Side-chain changes in a minibinder against a Vibrio EAL domain

A tryptophan, its broad indole ring presented by a helix, was the most distinctive residue of the site studied here. It belonged to an EAL domain-containing protein from Vibrio, against which a 66-residue minibinder was altered one position at a time. All structures were computed, and every effect on binding was judged from a predicted interface rather than measured.

Target sequence: LIISIGDWVLEQACLQLSRWQSDFQYLTLSVNVSYKQFTHPDFVTKVESVLERYPILPGTLKLELTETLLVDDIELTIAHMQALKVRGIIFSLDDFGTGYSSLQYLKRLPISQIKIDRSFVSELEDNPNDQSIVTATIAMAKALGIDVIAEGVET

Starting binder sequence: GADRYFRLVSFEPDDEDREATFTFELLDGRRVELIMAAPDPDVEVYAEASYLGDNTYDITLRAEER

Predicted structure:
């Protein structure tokens, strides 16, 4: 059921983006994609078929993935990301900063953005070792051309 | 970091489950409507918006089973 719901959300996202693009060219739409959905063998084909039904401007659809995706099947993840990147899909990695596994694969992932919890960044002044690790991670992301977003709770 | 000036202004679910409308107000006062076609009655839809800077806005769309 969650795969079916996720497929519906992707279709709705593309439908809505196609409606917006004549009036709101600077809007992007982000969709959280579960590990099970992203690693399904048909996922790339399903997304490509939706993009044919609802053409969108490249760079306006962003798929948000969590760091847990990297643990189970990095090679499949990279392959699917590369296939969809050719179609103009943007990838973001959520909840970054929870461990070393993300750093191991950051160079290989064709992602455009990582999101770091703002509360984690604010705690850096109390821990020099954590401060050094985050600074190095941000520098590496920037050197790889990856945008770094500090994200926190909004009202 | 990104500033979040862009908020959900209204959320109007139809209990008859045909459409959910999310209205977001941009910093320049324009309003963006996200209209979700009639979902399965067992599915809840969520949307939130962020301003990323440089006149760029991002809307995150989620759905989950009730």

That tryptophan, W8, lay in a helical stretch with the target's Q12, Q16 and W20, followed by a loop bearing F24 and Y26 and a strand running through L27 to S30. In the starting model, the binder's third strand lay along the helix, while its fifth paired with the target's strand through backbone hydrogen bonds.

The first trial changed L to E at position 52, in the binder's fourth strand, and the variant was predicted to gain affinity. The leucine had made no lasting contact, whereas the glutamate formed a salt bridge with the target's K62, hydrogen-bonded to Q113 and rested against I149. An acid plausibly suited this lysine-bearing patch, although contacts also shifted elsewhere, with the binder's F6 reaching the target's L27. The variant became the running best.

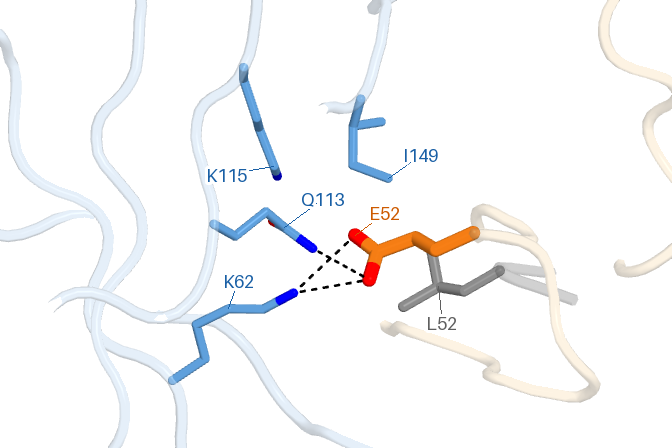
L to E at position 52, with the old side chain in gray, the new one in orange and the target's K62, Q113, K115 and I149 in blue. The close-ups each come from a single predicted structure, whose polar contacts are dashed; the text goes by what most predictions agree on, which may be fewer bonds.

With R to G at position 30, in the third strand, the target was expected to find the binder a looser partner. The arginine had lain against the target's Y26 and hydrogen-bonded to it, while glycine kept no stable contact. The lost side chain probably explained the decline, and glycine's flexibility may also have loosened the strand.

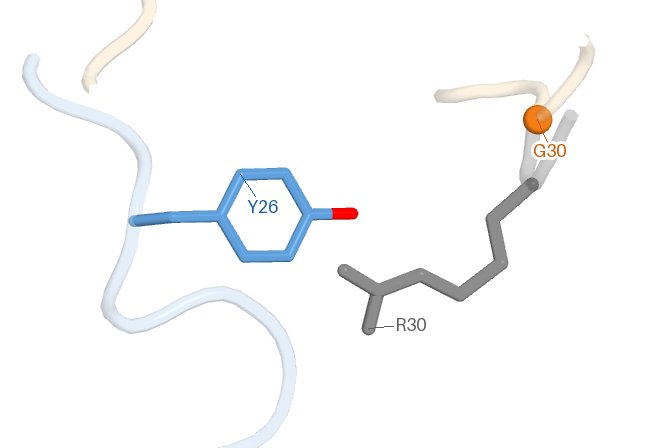
R to G at position 30, beside the target's Y26.

When L to F was introduced at position 26, in the second strand, the computed verdict was improvement. The leucine had touched the target's Y26, and the phenylalanine settled against F24 instead. Pairing these two rings may have covered the aromatic loop more effectively. The change joined E52 in the running best.

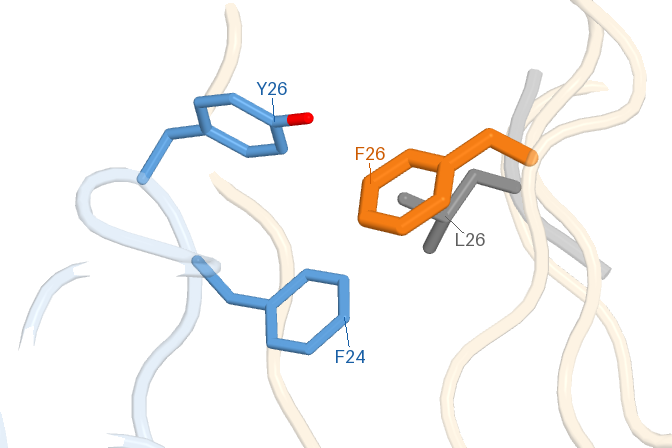
L to F at position 26, with the target's F24 and Y26.

The modelled effect of I to T at position 59, in the fifth strand, was strongly unfavorable. The isoleucine had nestled against the target's L27 and L29 while its backbone paired with T28 and S30. With threonine, the complex could not be placed reliably. A shorter side chain bearing a hydroxyl was presumably a poor match for the two leucines.

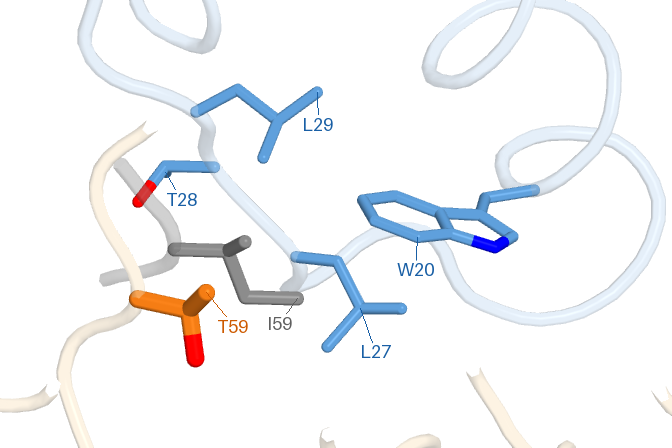
I to T at position 59, with the target's W20, L27, T28 and L29.

The variant with G to K at position 1, the binder's amino terminus, was predicted to lose affinity. Both residues only grazed the target's E154, and the lysine formed no salt bridge with it. The contacts did not explain the loss.

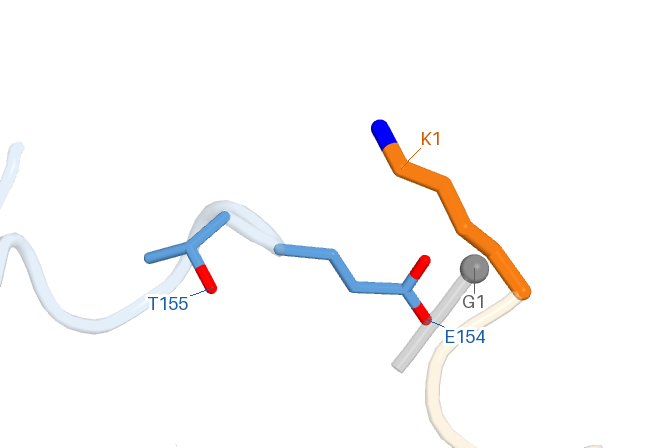
G to K at position 1, near the target's E154 and T155.

Given L to Y at position 61, in the fifth strand, the binder was expected to be an essentially unchanged partner. The leucine had sat against the target's A13 and L29, whereas the tyrosine leaned on W8 and V9, and the backbone pairing with S30 survived. One set of nonpolar contacts seemed to have replaced another of similar worth, and leucine was retained.

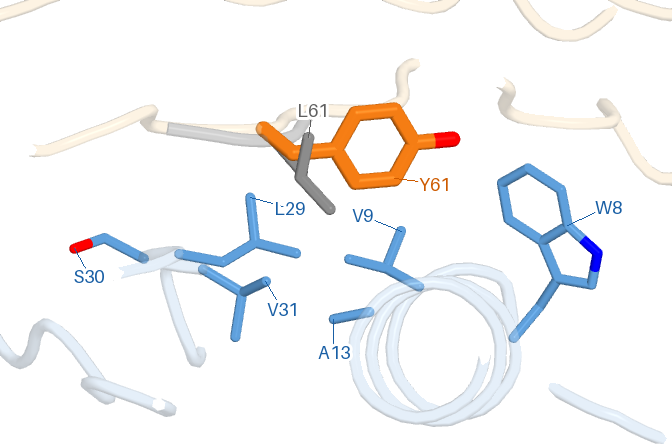
L to Y at position 61, among the target's W8, V9, A13, L29, S30 and V31.

For I to L at position 59, the computed verdict was severe impairment. Leucine preserved the strand pairing and the contacts with the target's L27 and L29, and even reached W20. Elsewhere, however, the binder's F6 left L27, A37 lost its backbone hydrogen bond to Q12, and E52 lost a salt bridge that it made with K115 in the running best. Moving the side chain's branch point may have shifted the seating of the whole binder.

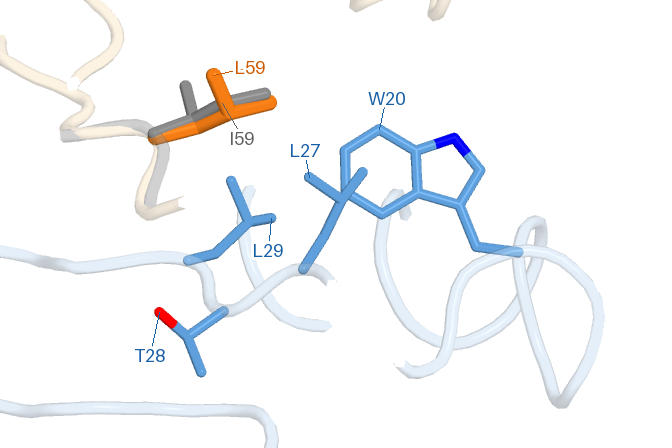
I to L at position 59, with the target's W20, L27, T28 and L29.

Changing Y to L at position 57, also in the fifth strand, was strongly unfavorable for predicted binding. The tyrosine's backbone had paired with the target's Y26 and T28, and its side chain had lain on L27 in the starting model. The leucine variant yielded no trustworthy arrangement of the complex. Because leucine can make the same backbone bonds, the ring probably helped hold this end of the pairing in place.

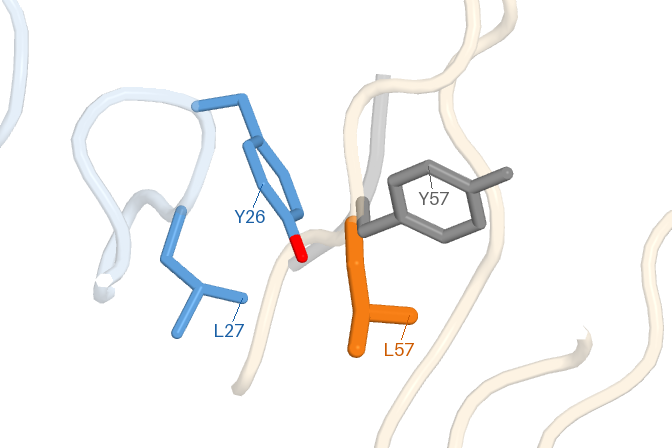
Y to L at position 57, beside the target's Y26 and L27.

The variant carrying L to F at position 34, in the third strand, was predicted to bind more weakly. Both side chains lay against the target's Q16 and W20, but with phenylalanine the binder lost backbone hydrogen bonds from E33 to W20 and from A37 to W8 and Q12. The bulkier ring may have pushed the strand away from the helix.

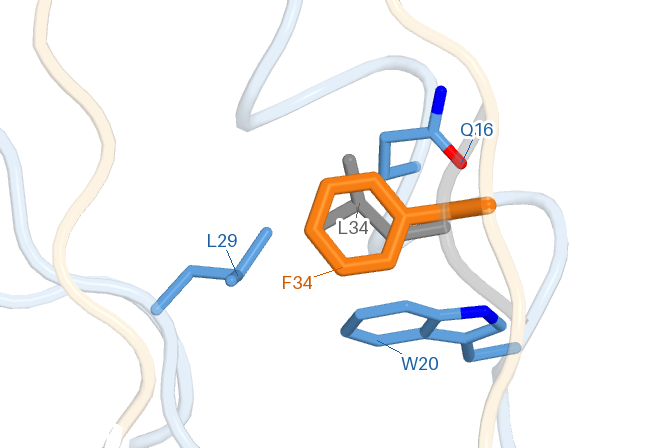
L to F at position 34, with the target's Q16, W20 and L29.

With A to R at position 38, at the end of the third strand, the target was expected to hold the binder about as tightly as before. Arginine, like alanine, only brushed the target's W8, although the neighboring A37 now rested on that ring. The added charge apparently found no partner, and the change was not kept.

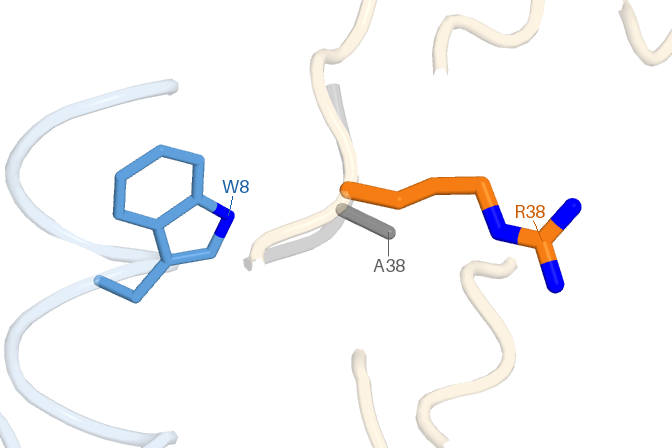
A to R at position 38, near the target's W8.

When T to P was introduced at position 60, in the fifth strand, the computed verdict was a large impairment. The threonine had rested on the target's S30, between binder residues that paired with the target's backbone. No dependable binding mode emerged for the variant. Proline lacks an amide hydrogen and constrains the backbone, so it probably distorted the strand needed for pairing.

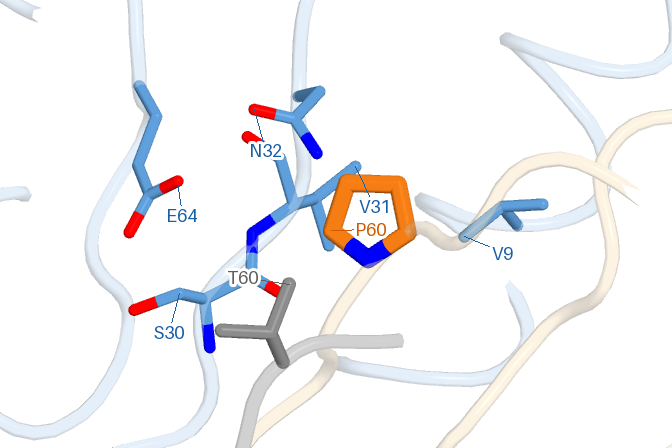
T to P at position 60, with the variant laid onto the earlier design's pose beside the target's V9, S30, V31, N32 and E64.

The modelled effect of R to T at position 62, further along that strand, was neutral. Arginine had skimmed the target's V9 and N32, and threonine skimmed only N32. The backbone hydrogen bond from the binder's A37 to Q12 lapsed without evident cost. The position seemed peripheral, and the arginine stayed.

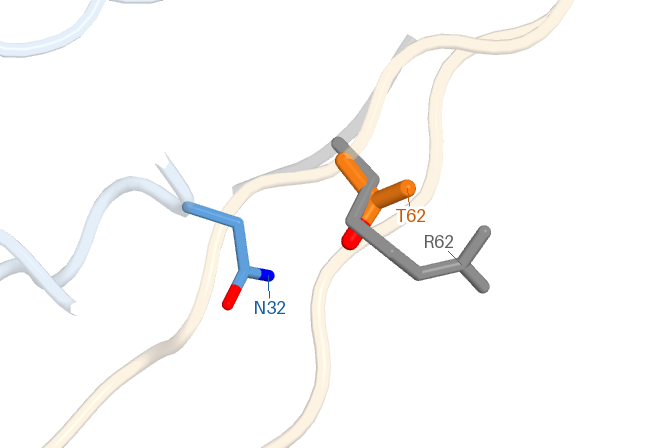
R to T at position 62, near the target's N32.

The variant with D to A at position 3, in the binder's amino-terminal loop, was predicted to lose affinity. Aspartate had made only glancing contact with the target's T155, and alanine had no steady contact. Farther away, the binder's F26 replaced F6 on the target's L27, while A37 and Y57 lost hydrogen bonds to Q12 and T28 respectively. Any effect was therefore probably indirect.

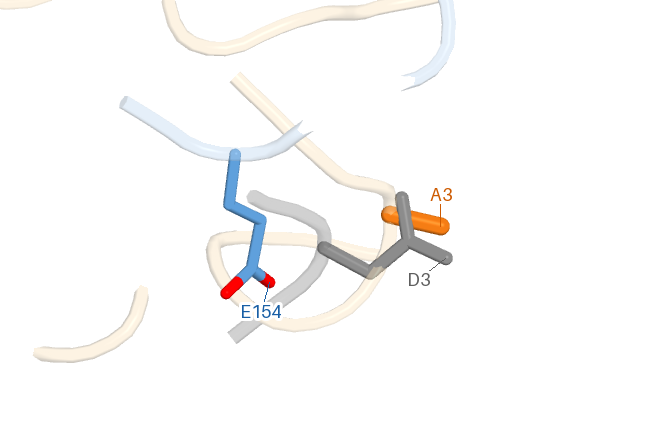
D to A at position 3, near the target's E154.

Given A to Q at position 37, in the third strand, the binder was expected to be a tighter partner. Both residues made the same backbone hydrogen bonds to the target's W8 and Q12, so the contacts did not account for the gain. Glutamine suits a strand somewhat better than alanine and may have steadied this segment. The change was carried into the running best.

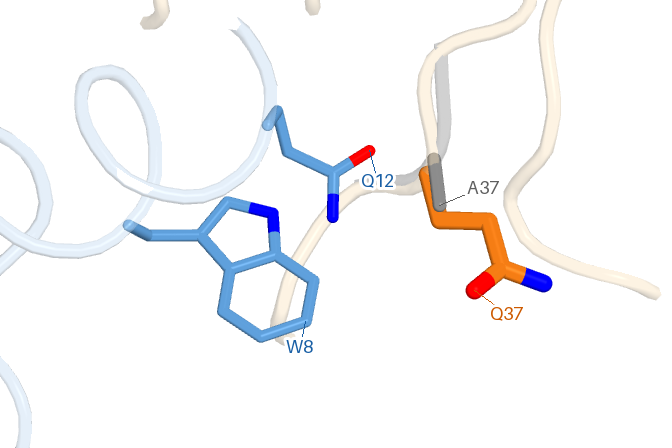
A to Q at position 37, with the target's W8 and Q12.

For I to M at position 59, the computed verdict was severe impairment. Isoleucine's packing against the target's L27 and L29 gave way to a complex that could not be modelled with confidence. Taken with the threonine and leucine variants, this suggested that neither branching near the backbone nor hydrophobicity sufficed alone, and that the position needed isoleucine's combination of the two.

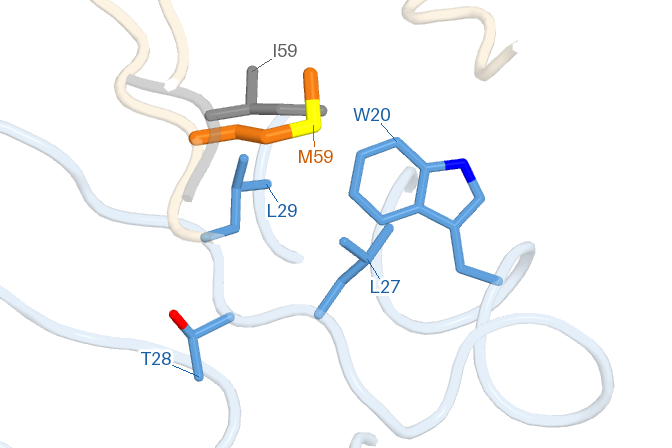
I to M at position 59, with the target's W20, L27, T28 and L29.

Changing I to T at position 35, in the third strand, was neutral for predicted binding. Isoleucine had hydrogen-bonded through its backbone to the target's Q16, whereas threonine only lightly touched Q12 and Q16. Neither that bond nor the larger side chain appeared essential, and the running best stood.

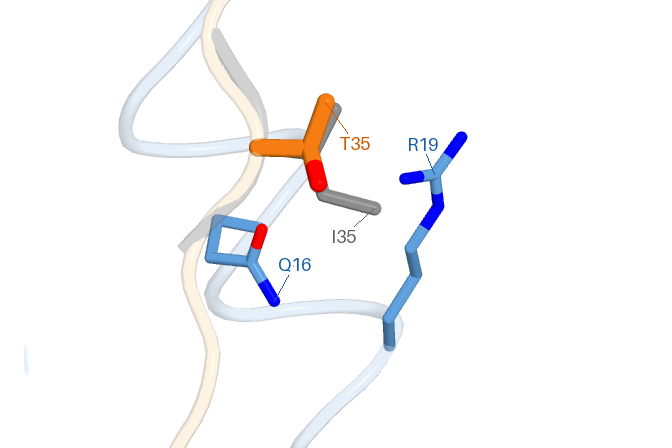
I to T at position 35, beside the target's Q16 and R19.

The best design overall combined L to E at position 52, L to F at position 26 and A to Q at position 37. Its interface was modelled with confidence, and it was predicted to bind far better than the starting design.

Final binder sequence: GADRYFRLVSFEPDDEDREATFTFEFLDGRRVELIMQAPDPDVEVYAEASYEGDNTYDITLRAEER

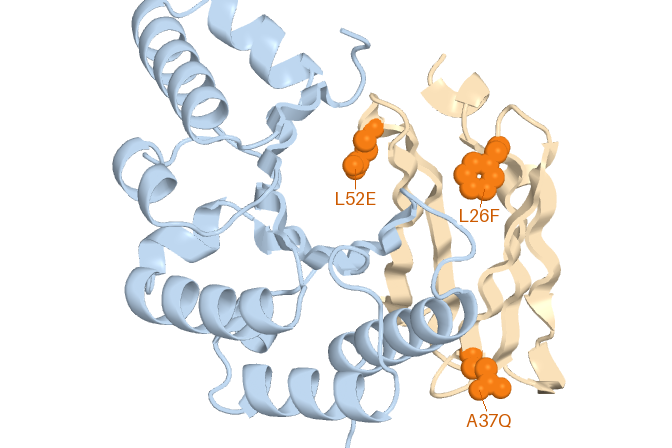
The whole final complex, with the target in pale blue, the binder in pale orange and the side chains that differ from the start as orange spheres.

Above all, the predictions favored an intact binder strand from position 57 to 61, paired with the target's backbone from Y26 to S30. They favored tyrosine at 57 and isoleucine at 59, seated on the target's L27 and L29, while 61 accepted either leucine or tyrosine. Around this core, they preferred an acid at 52 facing the target's K62, K115 and Q113, an aromatic ring at 26 against F24, and arginine over glycine at 30. Along the target's helix, they favored leucine at 34 against Q16 and W20 and glutamine at 37 beside W8 and Q12, with binder positions 35, 38 and 62 tolerating the substitutions tried. They argued against proline in the pairing strand, leucine at 57, even conservative replacements at 59 and extra bulk at 34, and, for less clear reasons, against lysine at 1 and alanine at 3.